Interviewer: The target is profilin from Neobatrachia, with this sequence: MSWNDYINNFVDGTVCTDAVILSLSPPHGVWAGHSSGNLCSVTAQEITPLISKDRNQLFINGIVLGGVKCSVLRDLWNEDSQQCLDARTKSSDGGTTFNIHMVRTNQAIVILKGGNGIHGGQLSQKCFDTIKYLRGVGY

The starting antibody Fv is: VH: EVKLDETGGGLVQPGRPMKLSCVASGFTFSKYQMNWVRQSPEKGLEWVAQILTYQGSPETYYSDSVKGRFTISRDDSKSSVYLQMNNLRAEDMGIYYCTSGQPALKYWGQGTLVTVSA VL: DVVMTQTPLSLPVSLGDQASISCRSSQSLSDKFGLNLLHWYLQKPGQSPKLLIYKISERASGVPDRFSGSGSGTDFTLKISRVEAEDLGVYFCSQRLYYPFTFGGGTKLEIK

A model of the two together, with the target as the first chain:
Amino acid sequence: MSWNDYINNFVDGTVCTDAVILSLSPPHGVWAGHSSGNLCSVTAQEITPLISKDRNQLFINGIVLGGVKCSVLRDLWNEDSQQCLDARTKSSDGGTTFNIHMVRTNQAIVILKGGNGIHGGQLSQKCFDTIKYLRGVGY
Amino acid sequence: EVKLDETGGGLVQPGRPMKLSCVASGFTFSKYQMNWVRQSPEKGLEWVAQILTYQGSPETYYSDSVKGRFTISRDDSKSSVYLQMNNLRAEDMGIYYCTSGQPALKYWGQGTLVTVSA
Amino acid sequence: DVVMTQTPLSLPVSLGDQASISCRSSQSLSDKFGLNLLHWYLQKPGQSPKLLIYKISERASGVPDRFSGSGSGTDFTLKISRVEAEDLGVYFCSQRLYYPFTFGGGTKLEIK
Repeated sequence: MSWNDYINNFVDGTVCTDAVILSLSPPHGVWAGHSSGNLCSVTAQEITPLISKDRNQLFINGIVLGGVKCSVLRDLWNEDSQQCLDARTKSSDGGTTFNIHMVRTNQAIVILKGGNGIHGGQLSQKCFDTIKYLRGVGY
Repeated sequence: EVKLDETGGGLVQPGRPMKLSCVASGFTFSKYQMNWVRQSPEKGLEWVAQILTYQGSPETYYSDSVKGRFTISRDDSKSSVYLQMNNLRAEDMGIYYCTSGQPALKYWGQGTLVTVSA
Repeated sequence: DVVMTQTPLSLPVSLGDQASISCRSSQSLSDKFGLNLLHWYLQKPGQSPKLLIYKISERASGVPDRFSGSGSGTDFTLKISRVEAEDLGVYFCSQRLYYPFTFGGGTKLEIK
């Protein structure tokens, strides 16, 4: 089994339409991602603000993931009990926007993108058991 | 310097309870999972219980040999982890270590001896 | 449960010898997501176990480069290129890929 098996378990085409797993440590290499999505194209430059100590800039500037601009909705990255961040894609033409759930473990960042009408709680539930397992084995 | 300091061991009769404590220092306790591992001459090293960092309610895991009898808990404000041991059996006898670390158990206390004697 | 079997149980050596300790798991540890969660500990007399090697081959901080770990699947090896007096004690392998986490029975490295 590979990191790709985690991705395949997340992406069902309805609740979760895109996913990526990458290194929490620089240079933030992508370990696996959904091949037809954009999250697998995320760059170290895009991730660096996410892990910075200056959290106010995330709300002011937003974030970019795989070339897609997002607003930050809630930042629990430095909260020991959650270690997650919720965002929503921006639309320049009034099209549909989608929720993003990002969560870290000791060594990884997992990012999930929701389908139309999917709430952040549903995304959190989608990865909950995987995140719990990774944390339990020390990953 | 990281230190884990176990206390609460001693002599106990079968069927009786005992509570172990472990006080941690030298790291941010709330960021680390905690484990209990015991050691006996007959069984060697045996993982007993684990408590994760708080995410809502802290998740706990137990070996089958102690499920239903032992309870692991933590108090992050005191940098402490606990093991409540109920209905102790002869096979629970051994040195109990408080451990932590990720991905492997890097930090170990000196251990506290639990003797179960009829 | 994943049973971890170590051989030999006792390994007498002369100082300066090469030593090799085997650990075999009852289930493959290579089939779970490439996490490599096989670790080695050294317990010196009267001390707690200390982490020596983690993730099959990574040396813990302060561990000399005469220690090396290798293996995959069900078969894992710890090697010491030149045994020193401070290396004597009991070596344990451990897996943390499957609950419950399990340890090998130990290999005592001792002087001939």

Designer: Every structure and binding outcome here comes from a computational prediction, and none is measured in an experiment.

Interviewer: Numbering sequentially along each chain, what do VH E59->Y and VL L35->W do in round one?

Designer: Predicted binding is much weaker. In the starting design, VH E59 rests against the target's K132, and VL L35, in CDR-L1, against its W3 and Y139. The variant has no reliable pose. Tryptophan may crowd those aromatic rings, and tyrosine gives up a negative charge beside a lysine.

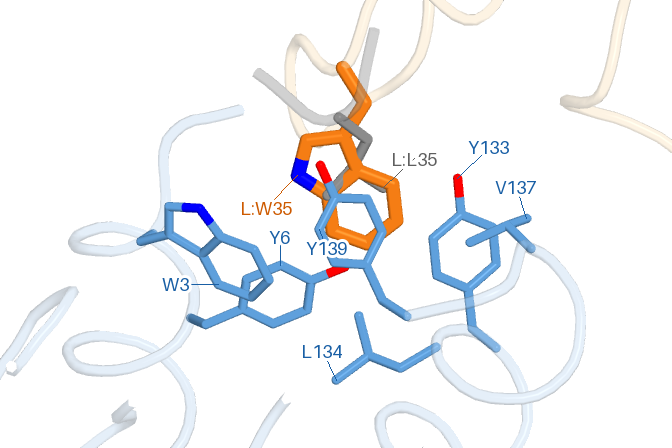
VL L35->W is shown near W3, Y133 and Y139, with the old side chain gray, the new one orange and target residues blue. The close-ups each come from a single predicted structure, whose polar contacts are dashed; some don't hold up in repeat predictions, and the text doesn't count them.

Interviewer: What about VH Q55->L with VL R96->E?

Designer: That is a large predicted loss against the start. VH Q55 lies on the target's S81, and VL R96, in CDR-L3, hydrogen-bonds to the backbone of its G136. The model cannot place the variant with confidence. Glutamate cannot donate a hydrogen bond as arginine does, which may contribute.

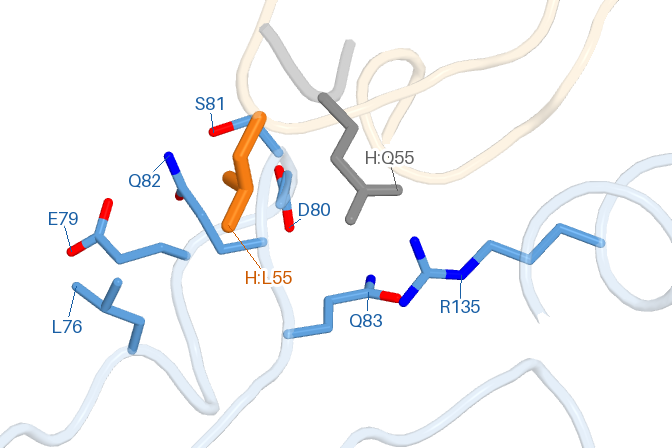
VH Q55->L is overlaid on the earlier pose near the target's D80, S81 and Q82.

Interviewer: Round three pairs VL L35->I with VL L37->H.

Designer: The predicted effect is strongly negative. These CDR-L1 leucines cover the target's W3, Y139 and V137, and no dependable pose emerges without them. Isoleucine branches closer to the backbone and histidine is more polar, so either could fit this hydrophobic patch poorly.

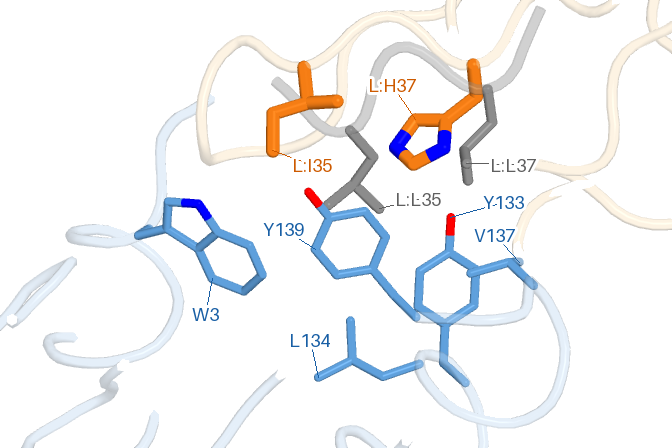
VL L35->I and L37->H are overlaid on the earlier pose beside the target's W3, V137 and Y139.

Interviewer: And VL L97->N with VL F101->L, both in CDR-L3?

Designer: Predicted binding is reduced. VL L97 hydrogen-bonds through its backbone to the target's Y133, while VL F101 leans on V137. The new pose is uncertain. Asparagine could in principle keep a backbone bond, so the cost may lie in loop shape or in losing the ring over V137.

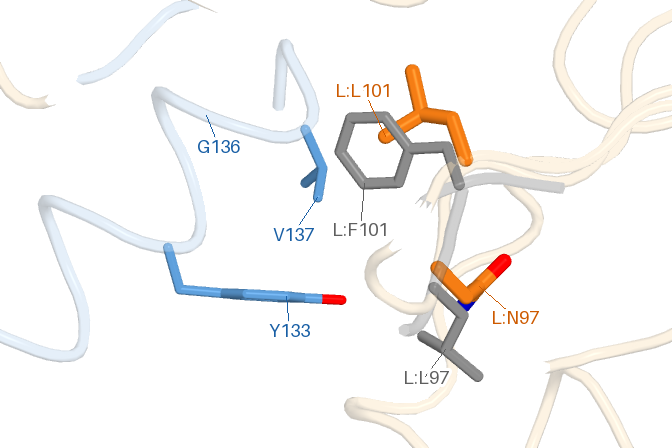
VL L97->N and F101->L appear with the target's Y133, G136 and V137.

Interviewer: How do VH Y54->R and VL F33->V fare?

Designer: Predicted binding is essentially unchanged, so the start remains the running best. VH Y54 only grazes the target's S81, and arginine finds no stable partner. VL F33 has a backbone hydrogen bond to M1 and sits on Y6, whereas valine sits on W3. Elsewhere, VL K55 gains a hydrogen bond to the target's Q107, VL K32 meets S2 and VH K31 packs against D80. The gains and losses may cancel.

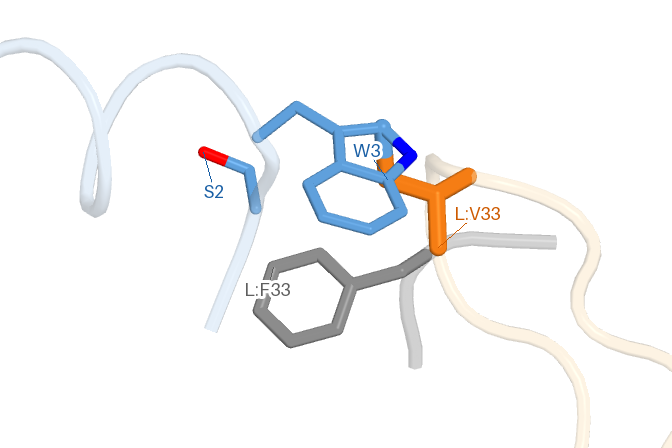
VL F33->V is shown by the target's S2 and W3, with the old binder overlaid on the new pose.

Interviewer: Round six takes VL F33->V again, now with VL L97->I.

Designer: Predicted binding is improved, and this becomes the running best. Valine nestles against the target's S2, W3 and Y6, where phenylalanine's packing centers on Y6. VL I97 keeps the backbone bond to Y133, and VH K31 packs against D80. A compact hydrophobic side chain may suit the target's N-terminus, though neither substitution is tested alone.

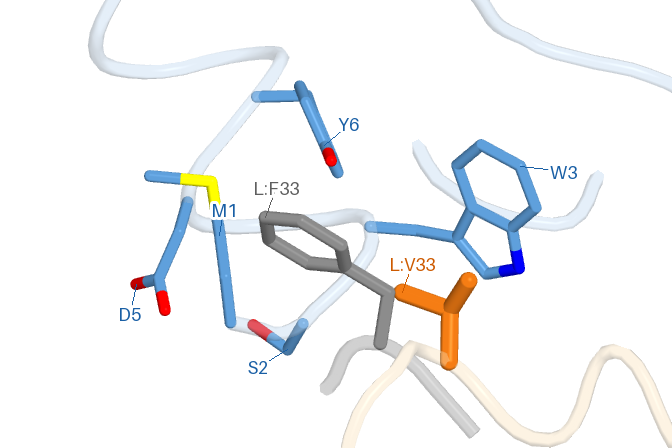
VL F33->V is drawn with the target's M1, S2, W3 and Y6.

Interviewer: From there, what happens with VH Q102->R and VL L37->S?

Designer: They are predicted to impair binding severely. In the running best, VH Q102 of CDR-H3 lies against the target's N106 and G138, and VL L37 against V137 and Y139. No trustworthy pose remains. Serine offers little hydrophobic surface, and arginine may be too long for its site.

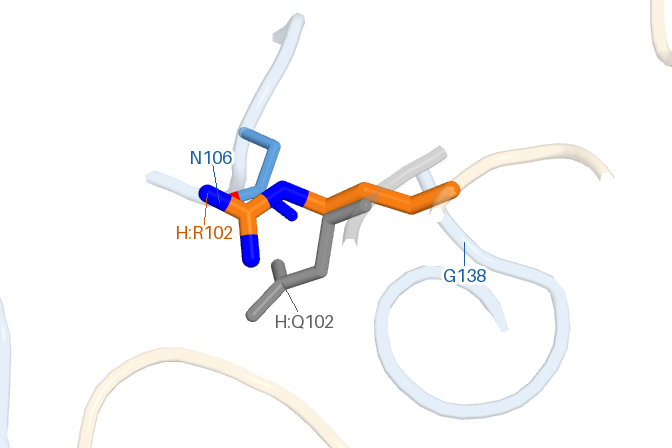
VH Q102->R is shown beside the target's N106 and G138.

Interviewer: And VH S30->M with VL L37->F?

Designer: Predicted binding falls sharply, and the placement becomes unreliable. VH S30, in CDR-H1, hydrogen-bonds to the target's D80, which methionine's side chain cannot do in the same way. Phenylalanine stays hydrophobic, but its flat ring may sit less well than leucine on V137 and Y139.

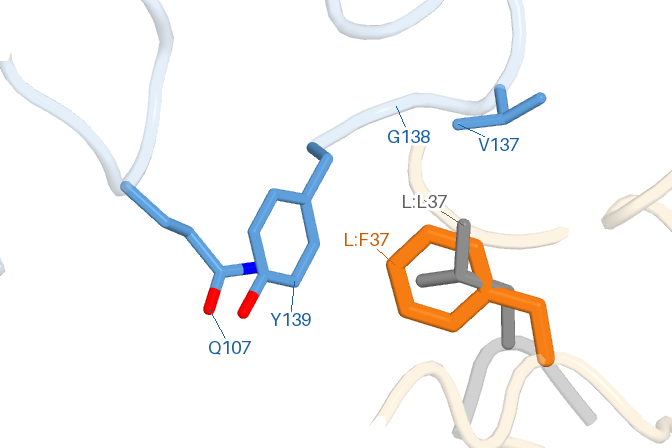
VL L37->F appears near the target's Q107, V137 and Y139.

Interviewer: Round nine brings VL D31->P and VL L35->Y.

Designer: The result is a large predicted loss. VL D31 shares a backbone hydrogen bond with the target's M1, and VL L35 fits among W3, Y133 and Y139. The variant's position is unresolved. Proline lacks a backbone NH and could reshape CDR-L1, while tyrosine may be too bulky for that aromatic cluster.

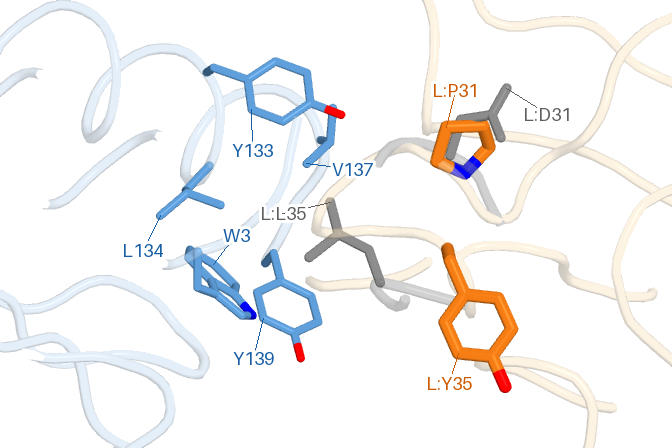
VL L35->Y and D31->P are overlaid on the earlier pose, with the target's W3, Y133 and Y139.

Interviewer: What of VH Y54->N and VH E59->W, in CDR-H2?

Designer: The predicted effect is negative. Asparagine brushes the target's S81 just as tyrosine does. Tryptophan keeps glutamate's contact with K132 and also reaches F128, so the contacts alone don't explain the loss. Removing the acid beside K132 is one possible cause.

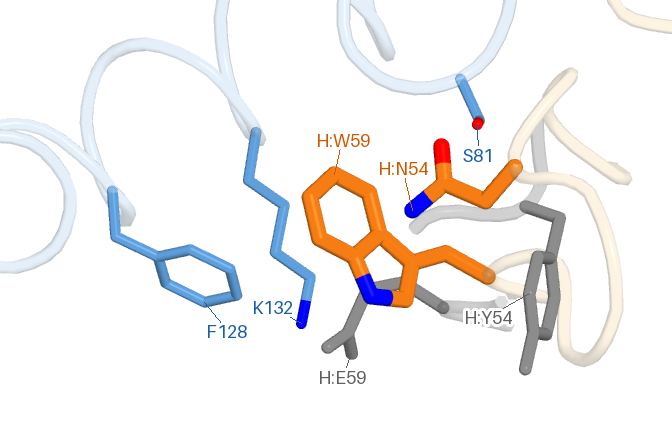
VH E59->W and Y54->N are drawn with the target's S81, F128 and K132.

Interviewer: Next come VH K31->N and VL R96->M.

Designer: Predicted binding is far weaker, with no convincing pose. VH K31 lies against the target's acidic D80, and asparagine removes that charge match. Methionine cannot replace the hydrogen bond from VL R96 to the G136 backbone. Both variants lacking that arginine fare badly, though each carries another substitution.

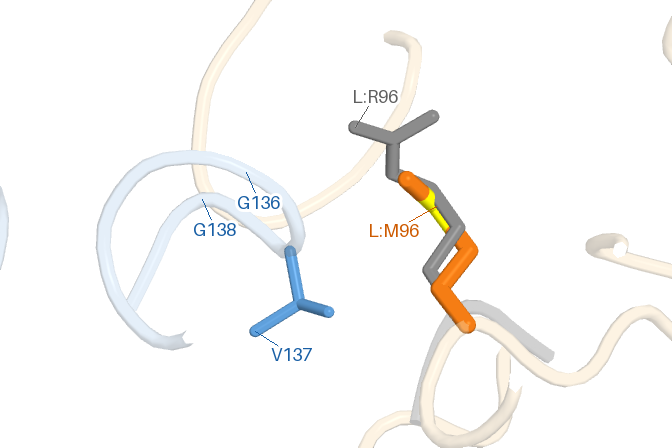
VL R96->M is shown by the target's G136, V137 and G138.

Interviewer: How about VH K31->R with VH Q55->G?

Designer: This is a predicted gain, and the pair enters the running best. Lysine only packs against the target's D80 in the preceding best, while arginine adds a salt bridge, despite the like charge of R104 nearby. Glycine gives up glutamine's packing on S81 and just skims F128. VH E59 also gains a salt bridge to K132. Better charge pairing may be responsible, perhaps helped by a more flexible CDR-H2.

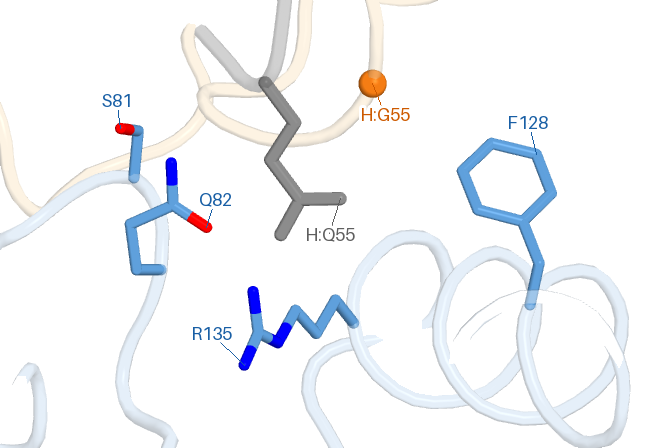
VH Q55->G appears near the target's S81, Q82, F128 and R135.

Interviewer: Round thirteen combines VL L37->F and VL I97->G.

Designer: Predicted binding is greatly reduced. Locally, things look intact: phenylalanine extends leucine's V137 contact to Y139, and glycine keeps the backbone bond to Y133. But VL D31 and VL V33 lose their backbone bonds to the target's M1, and VL K32 leaves Y133. New contacts elsewhere, including one from VL N36 to Y139, apparently do not compensate for loosening that part of CDR-L1.

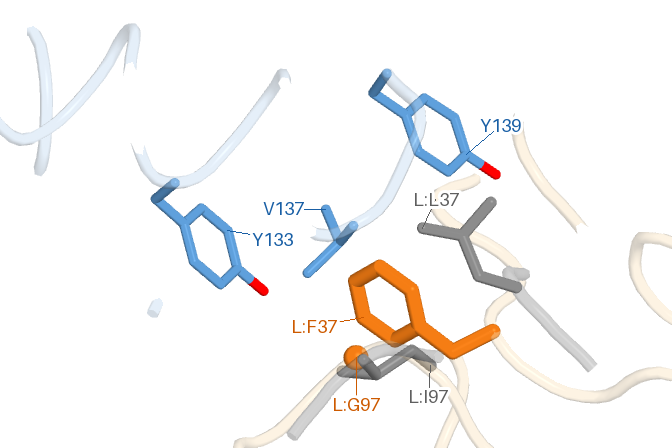
VL L37->F and I97->G are shown with the target's Y133, V137 and Y139.

Interviewer: What do VH Q50->T and VL K55->T do?

Designer: Their predicted effect is strongly negative. VH Q50 packs against the target's G136 and hydrogen-bonds to its backbone, and VL K55, in CDR-L2, bonds to Q107. The model settles on no clear pose. Threonine is polar, but probably too short to span either gap.

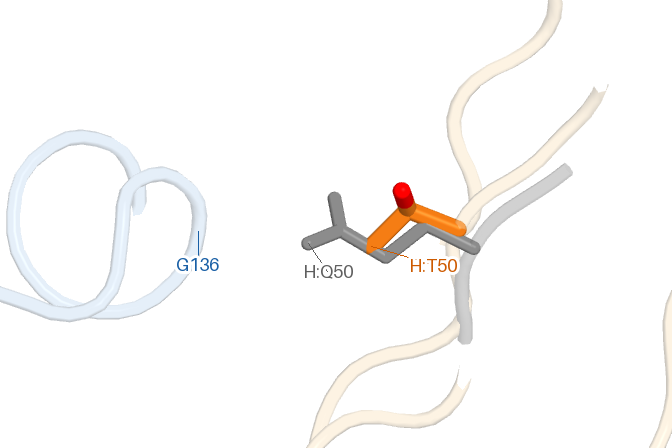
VH Q50->T is drawn next to the target's G136.

Interviewer: And the neighboring substitutions VH L52->F and VH T53->F?

Designer: Predicted binding is stronger, so both join the running best. VH L52 meets only the target's G136, whereas phenylalanine spreads across K132, R135 and G136. A ring can plausibly lie along the carbon stretches of lysine and arginine. VH F53, like the threonine it replaces, hardly reaches the target, but may still shape the loop. VH G55 gains a backbone bond to S81, and VH Q102 a hydrogen bond to N106.

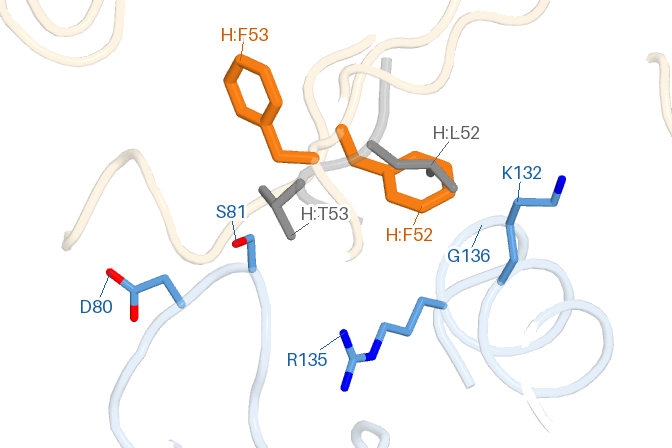
VH L52->F and T53->F appear with the target's S81, K132, R135 and G136.

Interviewer: What follows from VL L35->H with VL L37->A?

Designer: A large predicted loss. The leucines cover the target's W3, Y133, V137 and Y139, and neither replacement holds a lasting contact. VH Q102 also loses its bond to N106, and VL V33 leaves S2. This suggests the hydrophobic patch helps position both chains.

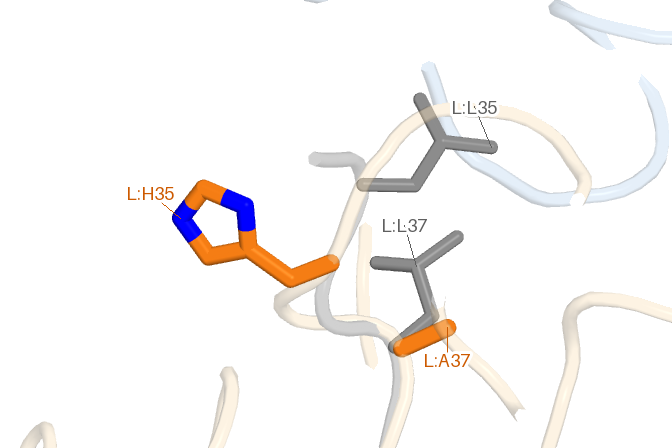
VL L35->H and L37->A are shown with the old binder overlaid on the new pose, and no target residue close enough to draw.

Interviewer: And VH Q102->G with VL L35->H?

Designer: They are predicted to impair binding. Glycine loses glutamine's hydrogen bond and packing at the target's N106, barely reaching V137 and G138. Histidine leaves the aromatic cluster to pack on M1 and bond to its backbone. VH R31 and VH P103 pick up contacts, but VH Q33 loses its bonds to the R135 and G136 backbone, suggesting a shift to a less favorable pose.

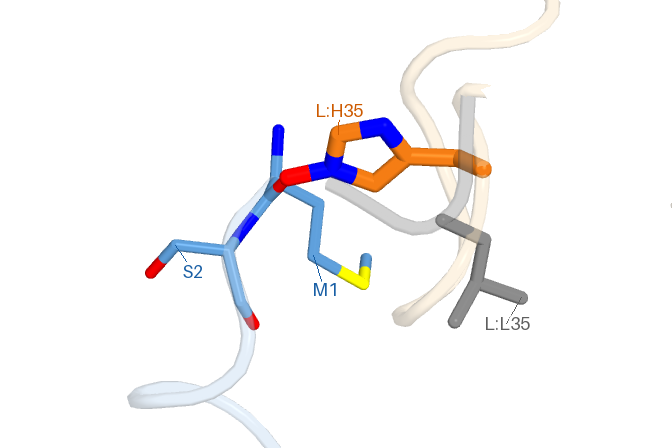
VL L35->H is shown by the target's M1 and S2, with the old binder overlaid on the new pose.

Interviewer: Which design is best overall?

Designer: The one from round fifteen, carrying VH K31->R, L52->F, T53->F and Q55->G, plus VL F33->V and L97->I. Its predicted binding is much stronger than the start's, with moderate confidence in the interface. Its sequence is: VH: EVKLDETGGGLVQPGRPMKLSCVASGFTFSRYQMNWVRQSPEKGLEWVAQIFFYGGSPETYYSDSVKGRFTISRDDSKSSVYLQMNNLRAEDMGIYYCTSGQPALKYWGQGTLVTVSA VL: DVVMTQTPLSLPVSLGDQASISCRSSQSLSDKVGLNLLHWYLQKPGQSPKLLIYKISERASGVPDRFSGSGSGTDFTLKISRVEAEDLGVYFCSQRIYYPFTFGGGTKLEIK

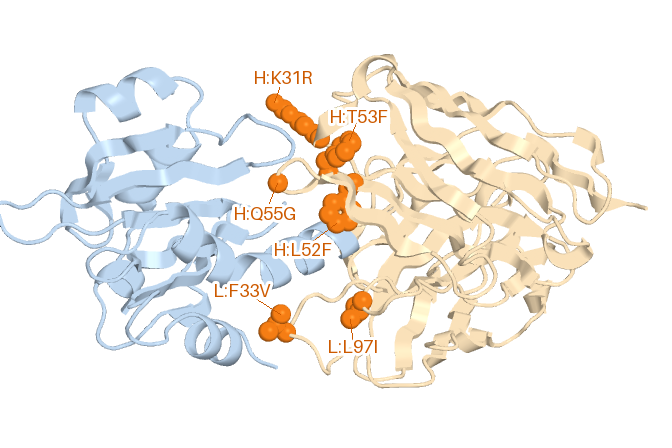
The final complex shows the target in pale blue, the binder in pale orange and side chains that differ from the start as orange spheres.

Interviewer: What does this target want from a binder?

Designer: The predictions favor medium-sized hydrophobic side chains on the patch formed by the target's W3, Y6, Y133, V137 and Y139. That means leucines at VL 35 and 37, with valine at VL 33 and isoleucine at VL 97 beside them, and VL F101 over V137. CDR-L1 should keep its backbone bonds to M1.

Around the target's R135 and G136, they favor hydrogen bonds to the backbone from VH Q33 and VH Q50, with VH F52 and VH Y54 packed along the helix. VL R96 looks worth keeping, although VL Y99 supplies the light chain's bond to G136 in the final model. Toward the edges, they favor matched polar partners: VH S30 and VH R31 for D80, VH E59 for K132, VH Q102 for N106 and VL K55 for Q107.

They disfavor replacing either CDR-L1 leucine, whether with larger, smaller or more polar residues, as well as shortening the hydrogen-bonding side chains or removing paired charges. Because every substitution comes with another, these preferences are inferences from pairs.